# Shaping a minibinder against restriction endonuclease subunit S

The binder covers a largely helical surface on restriction endonuclease subunit S from Lactobacillaceae. Leucines, a methionine and a loop bearing valine and phenylalanine form a hydrophobic patch there, bordered by polar and charged side chains.

Target sequence: MPRSDWNLVSNSRFNFPENTIESIKIGNLILQLDKLITLQQRKLKQLERLKTAMLQQLLANQRFPKVRFNDFKDSWKDYRLGEVFDEFSVKSKRENEYKLLSSTTSGMESRSGRVSGHSNIGYKVIDNGDIVLSPQNLWLGNINLNNMGKGIVSPSYHTFKIVNANPIFVNFQLKTEKMLFEYKMVSVQGASVVRRNLDMDAFKKIVIKIPNEKEQIKIASLFSSISNIINNHQNKLTQLSTLKKYLLQKMFI

Starting 84-residue minibinder: MPERLPEVLREYNLAMFRSDVDQARREGDTRPAEEFVEELVELYGDHGYTEEEVIEYLTRNNPDVEIIPLGDGSYRVIVYPERQ

Modelled complex:
């Protein structure tokens, strides 16, 4: 068998257009990105497992948590949510007075453009640290501490100041399995199988356990620290995934 | 350089480990503590700590405990009697 066919194939590969060389370089970059993406996903999984364990040990809703920071020995005390959530309504006075926000089961979000077509004069003004609650979706966990700065939300939300407790500490208690069960018990089926009507008086009677102020601050610091680390890894993962998508698109052009 | 973990997170990990040690003393089962050491070595390793640094940190803060690497990525935890 003559070697001319092998030599022609070999020469063709060396004489390939610069697109072929660029495709090999892009392929190598994609492999490097996949390794980094896998690393970030592993770190996120470890941190989410750790956060879940911390929630189970600290926030089991007992007089004495199973696991505590050293130096804290006092029993946690019962408070009704009505003693902690101070409902308020401060209405915006002009169109787009502050940025438009909404509360979802996954957190606070910005809204933009002409989503509803309605004027937002009379929307409720909120600050950082305020609680936003969707009465129709509370049973699904639509209750959030606002971490997006001053804004306005639809009048359909209930808005609260946290009093008599650290807002960050309270926020991490709001979506425990126990609390979600309590919200379901004070919500009745409304106009659809997904939306419910909240009994606000019953909501205000729900009991949470709260330690002294020093312990609240320490627990808030813990959850803020792990949440920040998780968010940083999530942001890195998004950036890497976006770059990978770009490189894949460039490879096919 | 690898990121270090915040002190408050490391401190609570000690409290969680302490809880597993205390349970092992009460119930005679060291496996929860041994499994948590594996998890901590992995977590801390991803943030720039060596296995030796993790073990030293855990045992310095828990003098009633000895941690022995078994060479296959697992650990033996020995719990000594705690003073009254």
């Amino acid at each position: 068998m003559p070697r001319s066919d092998w030599n022609l194939v070999s020469n063709s590969r060396f004489n390939f257009p610069e697109n072929t060389i660029e495709s090999i370089k892009i392929g190598n970059l994609i492999l490097q990105l996949d390794k980094l993406i896998t690393l970030q996903q592993r770190k996120l999984k470890q941190l989410e497992r750790l956060k879940t364990a911390m929630l189970q040990q600290l926030l089991a809703n007992q007089r004495f948590p199973k696991v505590r920071f050293n130096d804290f020995k006092d029993s946690w005390k019962d408070y009704r949510l009505g003693e902690v959530f101070d409902e308020f309504s401060v209405k915006s006075k002009r169109e787009n007075e502050y940025k438009l926000l909404s509360s979802t089961t996954s957190g606070m979000e910005s809204r933009s453009g002409r989503v509803s077509g309605h004027s937002n004069i009379g929307y409720k003004v909120i600050d950082n640290g305020d609680i936003v609650l969707s009465p129709q979706n509370l049973w699904l966990g639509n209750i959030n501490l606002n971490n997006m700065g001053k804004g306005i939300v639809s009048p359909s939300y209930h808005t609260f100041k946290i009093v008599n407790a650290n807002p960050i500490f309270v926020n991490f208690q709001l979506k425990t399995e126990k609390m979600l069960f309590e919200y379901k018990m004070v919500s009745v089926q409304g106009a659809s199988v997904v939306r419910r009507n909240l009994d606000m008086d019953a909501f205000k009677k729900i009991v949470i356990k709260i330690p002294n102020e020093k312990e609240q601050i320490k627990i808030a610091s813990l959850f803020s620290s792990i949440s920040n680390i998780i968010n940083n890894h999530q942001n890195k993962l998004t950036q890497l995934s976006t770059l990978k998508k770009y490189l894949l698109q460039k490879m096919f052009i | 350089m690898p990121e270090r973990l915040p002190e408050v997170l490391r401190e609570y990990n000690l409290a969680m480990f302490r809880s597993d040690v205390d349970q092992a003393r009460r119930e005679g089962d060291t496996r929860p503590a041994e499994e948590f050491v594996e998890e901590l070595v992995e977590l801390y390793g991803d943030h720039g700590y060596t296995e030796e640094e993790v073990i030293e940190y855990l045992t310095r803060n828990n003098p009633d405990v000895e941690i022995i690497p078994l060479g296959d990525g697992s650990y033996r935890v020995i719990v000594y009697p705690e003073r009254q």

Nothing here is measured: every structure and every effect on binding is a computed prediction. Each round applies its swaps to the running best, initially the starting design.

## Round 1: E34D

How does the E34D variant compare with the running best in predicted affinity?

Result: It falls short, and the swap is dropped. Binder E34, in helix 2, has no lasting target contact, and the variant cannot be placed reliably. The contacts do not explain why a shorter acid fares worse.

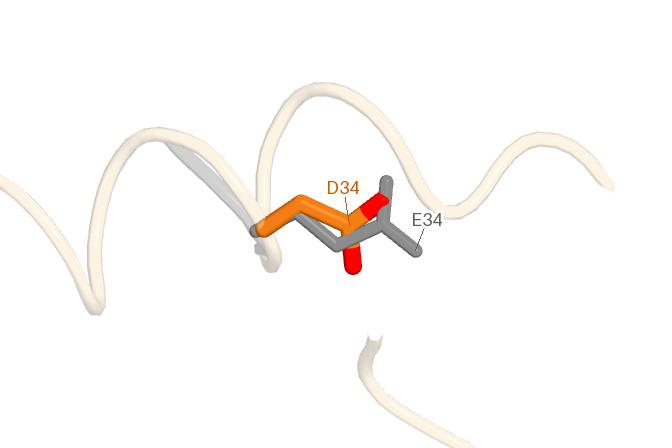
E34D overlaid on the earlier pose, with the old side chain gray and the new one orange; target residues, otherwise blue, are too distant to appear. Throughout, dashed lines are the polar contacts of just the one model drawn; the description keeps to bonds found in a majority of the models.

## Round 2: V8A and L9F

Would a variant with V8A and L9F be expected to lose grip on the target?

Result: Yes, severely, so neither swap stays. In binder helix 1, V8 rests against target F69 and L222, and L9 against target L50 and L222. The variant has no dependable bound arrangement. Alanine may leave a gap, or phenylalanine may crowd the patch.

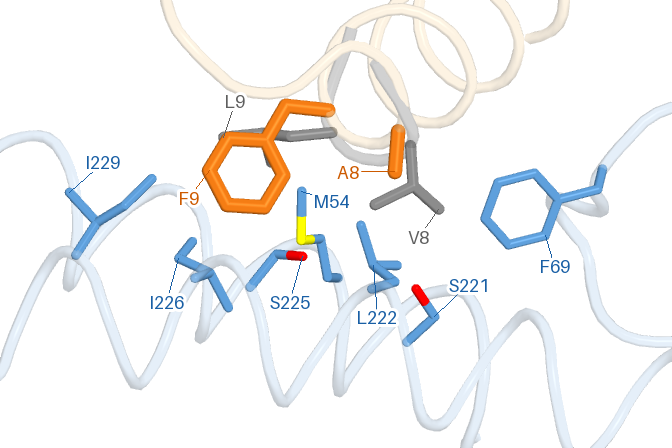
V8A and L9F overlaid on the earlier pose, near target M54, F69, L222 and I229.

## Round 3: E11S

Relative to the running best, is E11S predicted to bind more tightly or more loosely?

Result: Far more loosely, and E11 stays. This helix 1 glutamate lies against target F69 and forms a salt bridge with target K218. With serine, the binder's placement becomes uncertain, plausibly because a short, neutral side chain supplies neither reach nor charge.

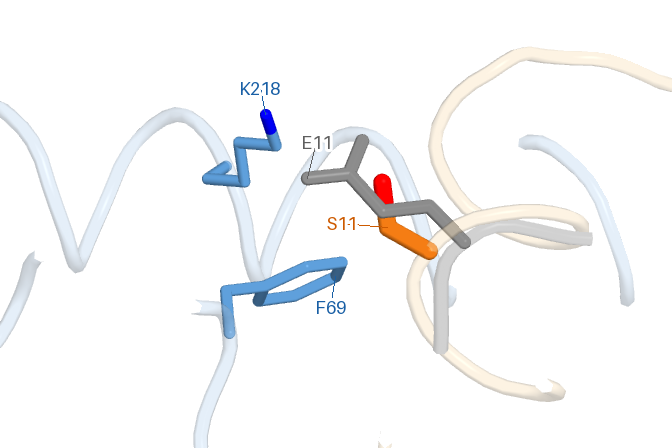
E11S overlaid on the earlier pose, beside target F69 and K218.

## Round 4: D20L and E39F

How would you describe the predicted impact of D20L with E39F on binding?

Result: Positive, most likely, and both enter the running best. Binder position 20, in helix 1, makes no steady contact before or after. In helix 2, E39 has no regular partner, whereas F39 lies against target Q46 and L50. The added packing may help, but its effect cannot be separated from that of D20L.

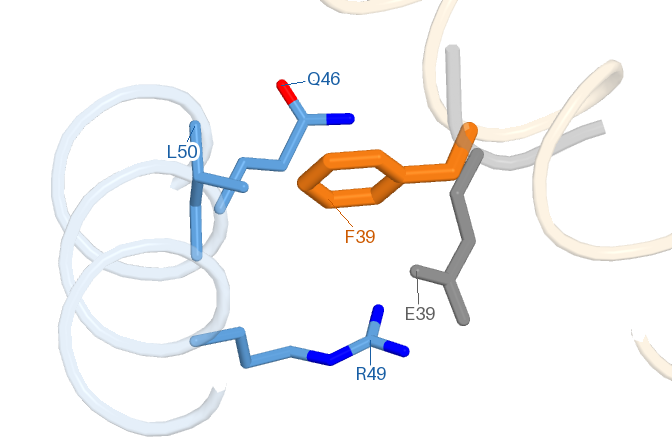
E39F with target Q46, R49 and L50.

## Round 5: N13L

Is N13L a gain, a loss or neutral for modelled binding?

Result: A gain, and it is carried forward. Both side chains at this helix 1 position touch target L50, but nonpolar leucine probably suits that neighbour better. Binder Y12 adds contact with target R68 and a hydrogen bond to the backbone of target V67, while binder V8 reaches target S221. Binder P6, E42 and L43 lose some packing.

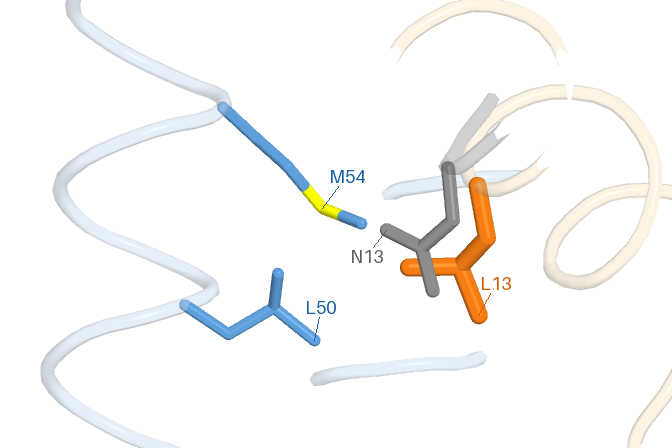
N13L with target L50 and M54.

## Round 6: E11K and E42Q

How does the computed affinity with E11K and E42Q compare with that of the running best?

Result: It falls far short, and both are discarded. Binder K11 loses the contacts with target F69 and K218, and may be repelled by the latter. In helix 2, Q42 trades a salt bridge with target R42 for a hydrogen bond to target Q46. Round 3 casts suspicion on position 11, though either swap could contribute.

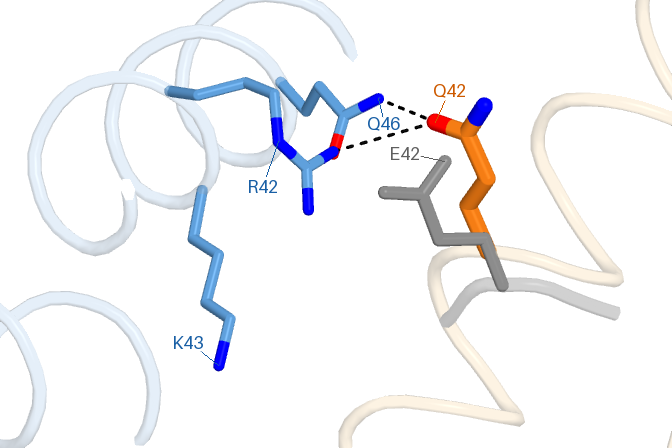
E42Q with target R42, K43 and Q46.

## Round 7: Q84R

If the Q84R variant were made, would its grip be expected to loosen?

Result: No, it should stay about the same, and the running best stands. Neither glutamine nor arginine at the binder's C-terminus engages the target steadily, so the added charge apparently finds no partner.

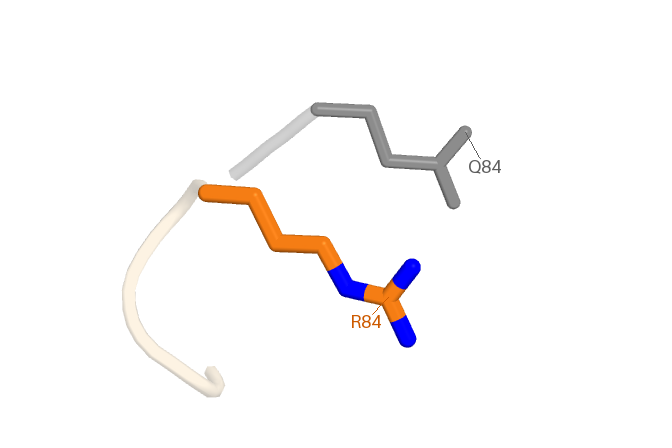
Q84R, with the old binder overlaid on the new pose and no target residue near enough to draw.

## Round 8: P81E

Is P81E modelled as a tighter or a looser binder than the running best?

Result: Neither, so P81 remains. This binder loop position lacks a persistent target contact with either residue, which probably explains its tolerance.

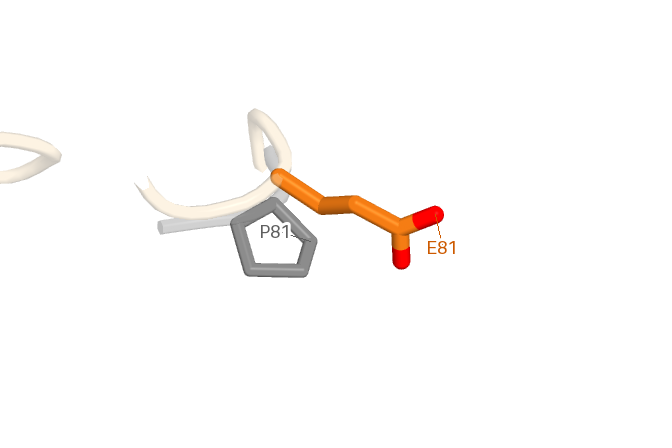
P81E, with no target residue within drawing distance.

## Round 9: E42D

What impact is E42D predicted to have on binding?

Result: Negligible, most likely, and E42 is retained. The shorter acid moves the binder's salt bridge from target R42 to target K43. These adjacent positive residues seem to offer comparable partners.

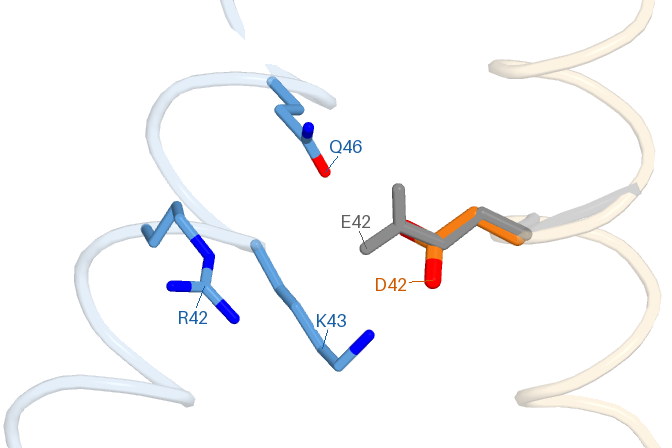
E42D with target R42, K43 and Q46.

## Round 10: S19F

Would you label S19F a gain, a loss or neutral for predicted binding?

Result: Neutral, and it is not adopted. Binder S19, in helix 1, only grazes target V67. F19 settles against target K66 and V67, and binder M16 also gains contact with V67. Extra contact alone evidently does not guarantee a better design.

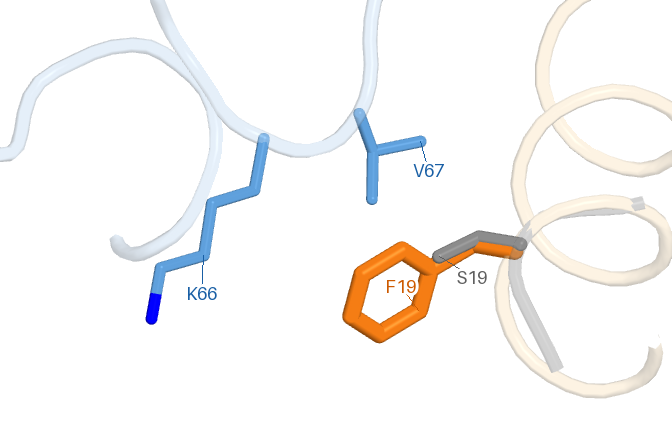
S19F with target K66 and V67.

## Round 11: A15V and F39E

How does a variant with A15V and F39E compare with the running best in expected affinity?

Result: It outperforms the running best and replaces it. In helix 1, A15 brushes target V67 and R68, and V15 extends that light touch to F69 and N70. The restored binder E39 gives up packing against target Q46 and L50 for a backbone hydrogen bond to Q46 and a salt bridge with R49. Binder Y12 gains a hydrogen bond to target Q57, and binder S19 rests against target V67.

Position 39 has now changed in both directions within successful pairs, so neither residue is established as better there.

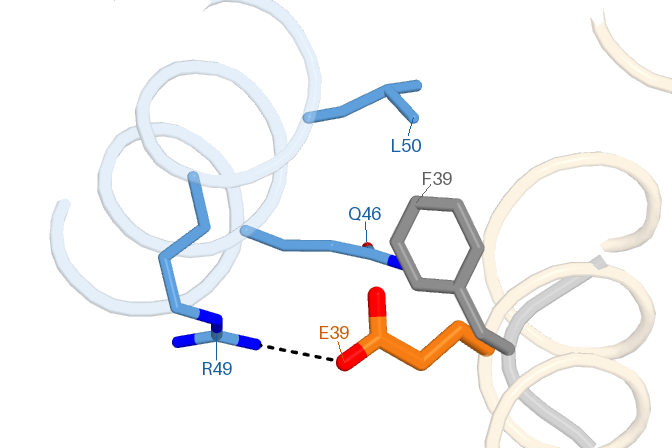
F39E with target Q46, R49 and L50.

## Round 12: L5Y

Would L5Y loosen the binder's predicted grip?

Result: Yes, so L5 stays. This loop leucine skims target I229, while tyrosine meets it more fully. Binder L13, E42 and L43 gain packing, and binder E11 no longer sits near the like charge of target D71. These changes look favorable and leave the loss unexplained.

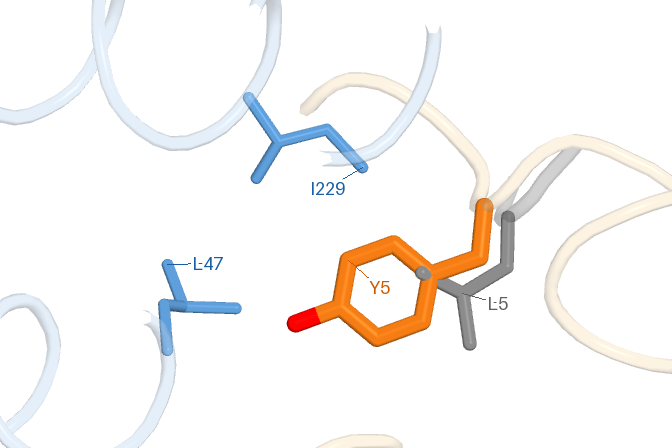
L5Y with target L47 and I229.

## Round 13: L9Y and M16N

Do L9Y and M16N together make computed binding tighter or looser?

Result: Much looser, and both are rejected. In the running best, binder L9 contacts target L222, and binder M16, also in helix 1, covers target L50 and M54. No trustworthy placement emerges for the variant. A bulky ring and a polar amide may each fit this hydrophobic patch poorly.

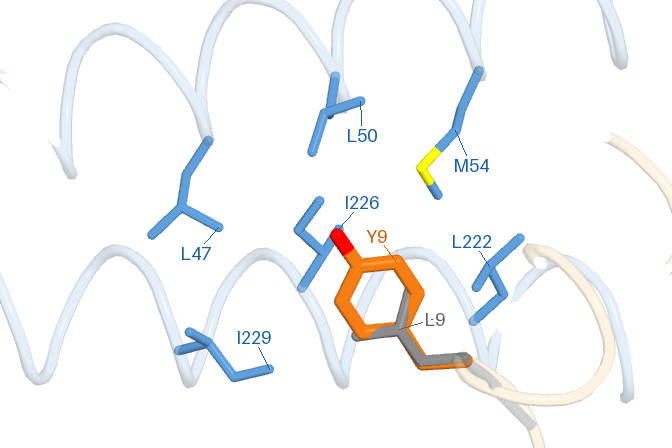
L9Y with target L47, L50, M54, L222, I226 and I229.

## Round 14: V8L and L43V

How would you describe the expected effect of V8L with L43V on binding?

Result: Strongly negative, most likely, so neither is kept. Binder L8 retains valine's contacts with target F69, K218 and S221 but loses L222. In helix 2, L43 lightly touches target Q46, L47 and L50, whereas V43 leans on Q46 alone. Despite added contacts at binder P6 and E42, binder Y12 loses its links to target Q57 and R68. The larger residue at position 8 may displace helix 1, though neither swap is tested alone.

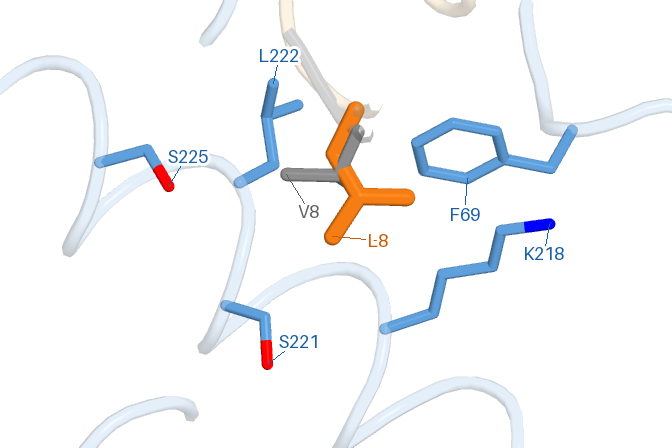
V8L with target F69, K218, S221, L222 and S225.

## Round 15: L13M

Does L13M count as a gain, a loss or neutral for predicted binding?

Result: A large loss, so L13 stays. Methionine still touches target L50, but binder Y12 loses its hydrogen bond to the target V67 backbone and its contact with R68. Binder M16 also leaves target M54. Branched leucine may seat helix 1 better than flexible methionine or polar asparagine.

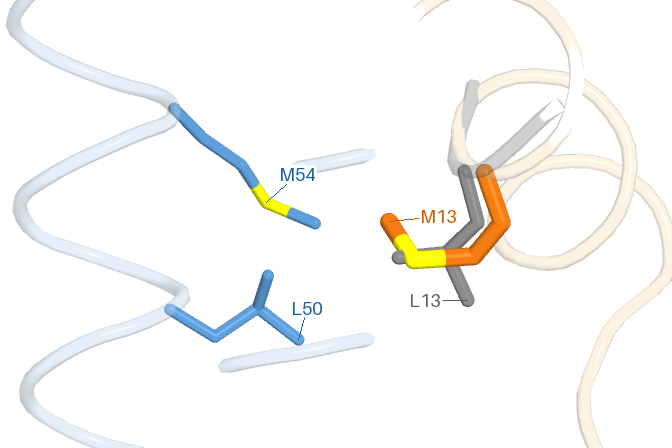
L13M with target L50 and M54.

## The overall best

The design from round 11 carries N13L, A15V and D20L. It is predicted to bind far better than the start, with a confidently modelled interface.

Final sequence: MPERLPEVLREYLLVMFRSLVDQARREGDTRPAEEFVEELVELYGDHGYTEEEVIEYLTRNNPDVEIIPLGDGSYRVIVYPERQ

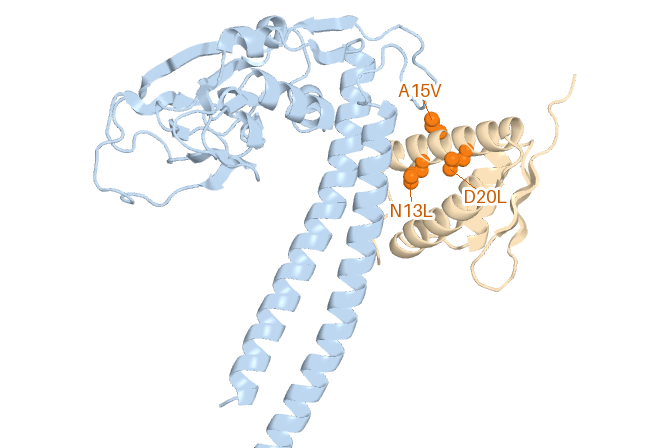
The final complex, with the target pale blue, the binder pale orange and side chains that differ from the start as orange spheres.

## What this target wants

The predictions favor a helix that presents V8, L9, Y12, L13 and M16 to the hydrophobic patch, with Y12 also supplying hydrogen bonds. Leucine is the best residue tried at binder position 13. Resizing position 8, placing an aromatic at 9, making 16 polar or shortening 43 all look risky, although that evidence comes from paired swaps.

Around the patch, the modelled interface pairs binder acids with target bases: E11 with K218, E39 with R49, E42 with R42, and D46 with K43. Glutamate at 11 has the clearest support, while 42 accepts either acid. The predictions disfavor L5Y and E34D, and show no clear benefit from a ring at 19 or from the charges tried near the binder's C-terminus.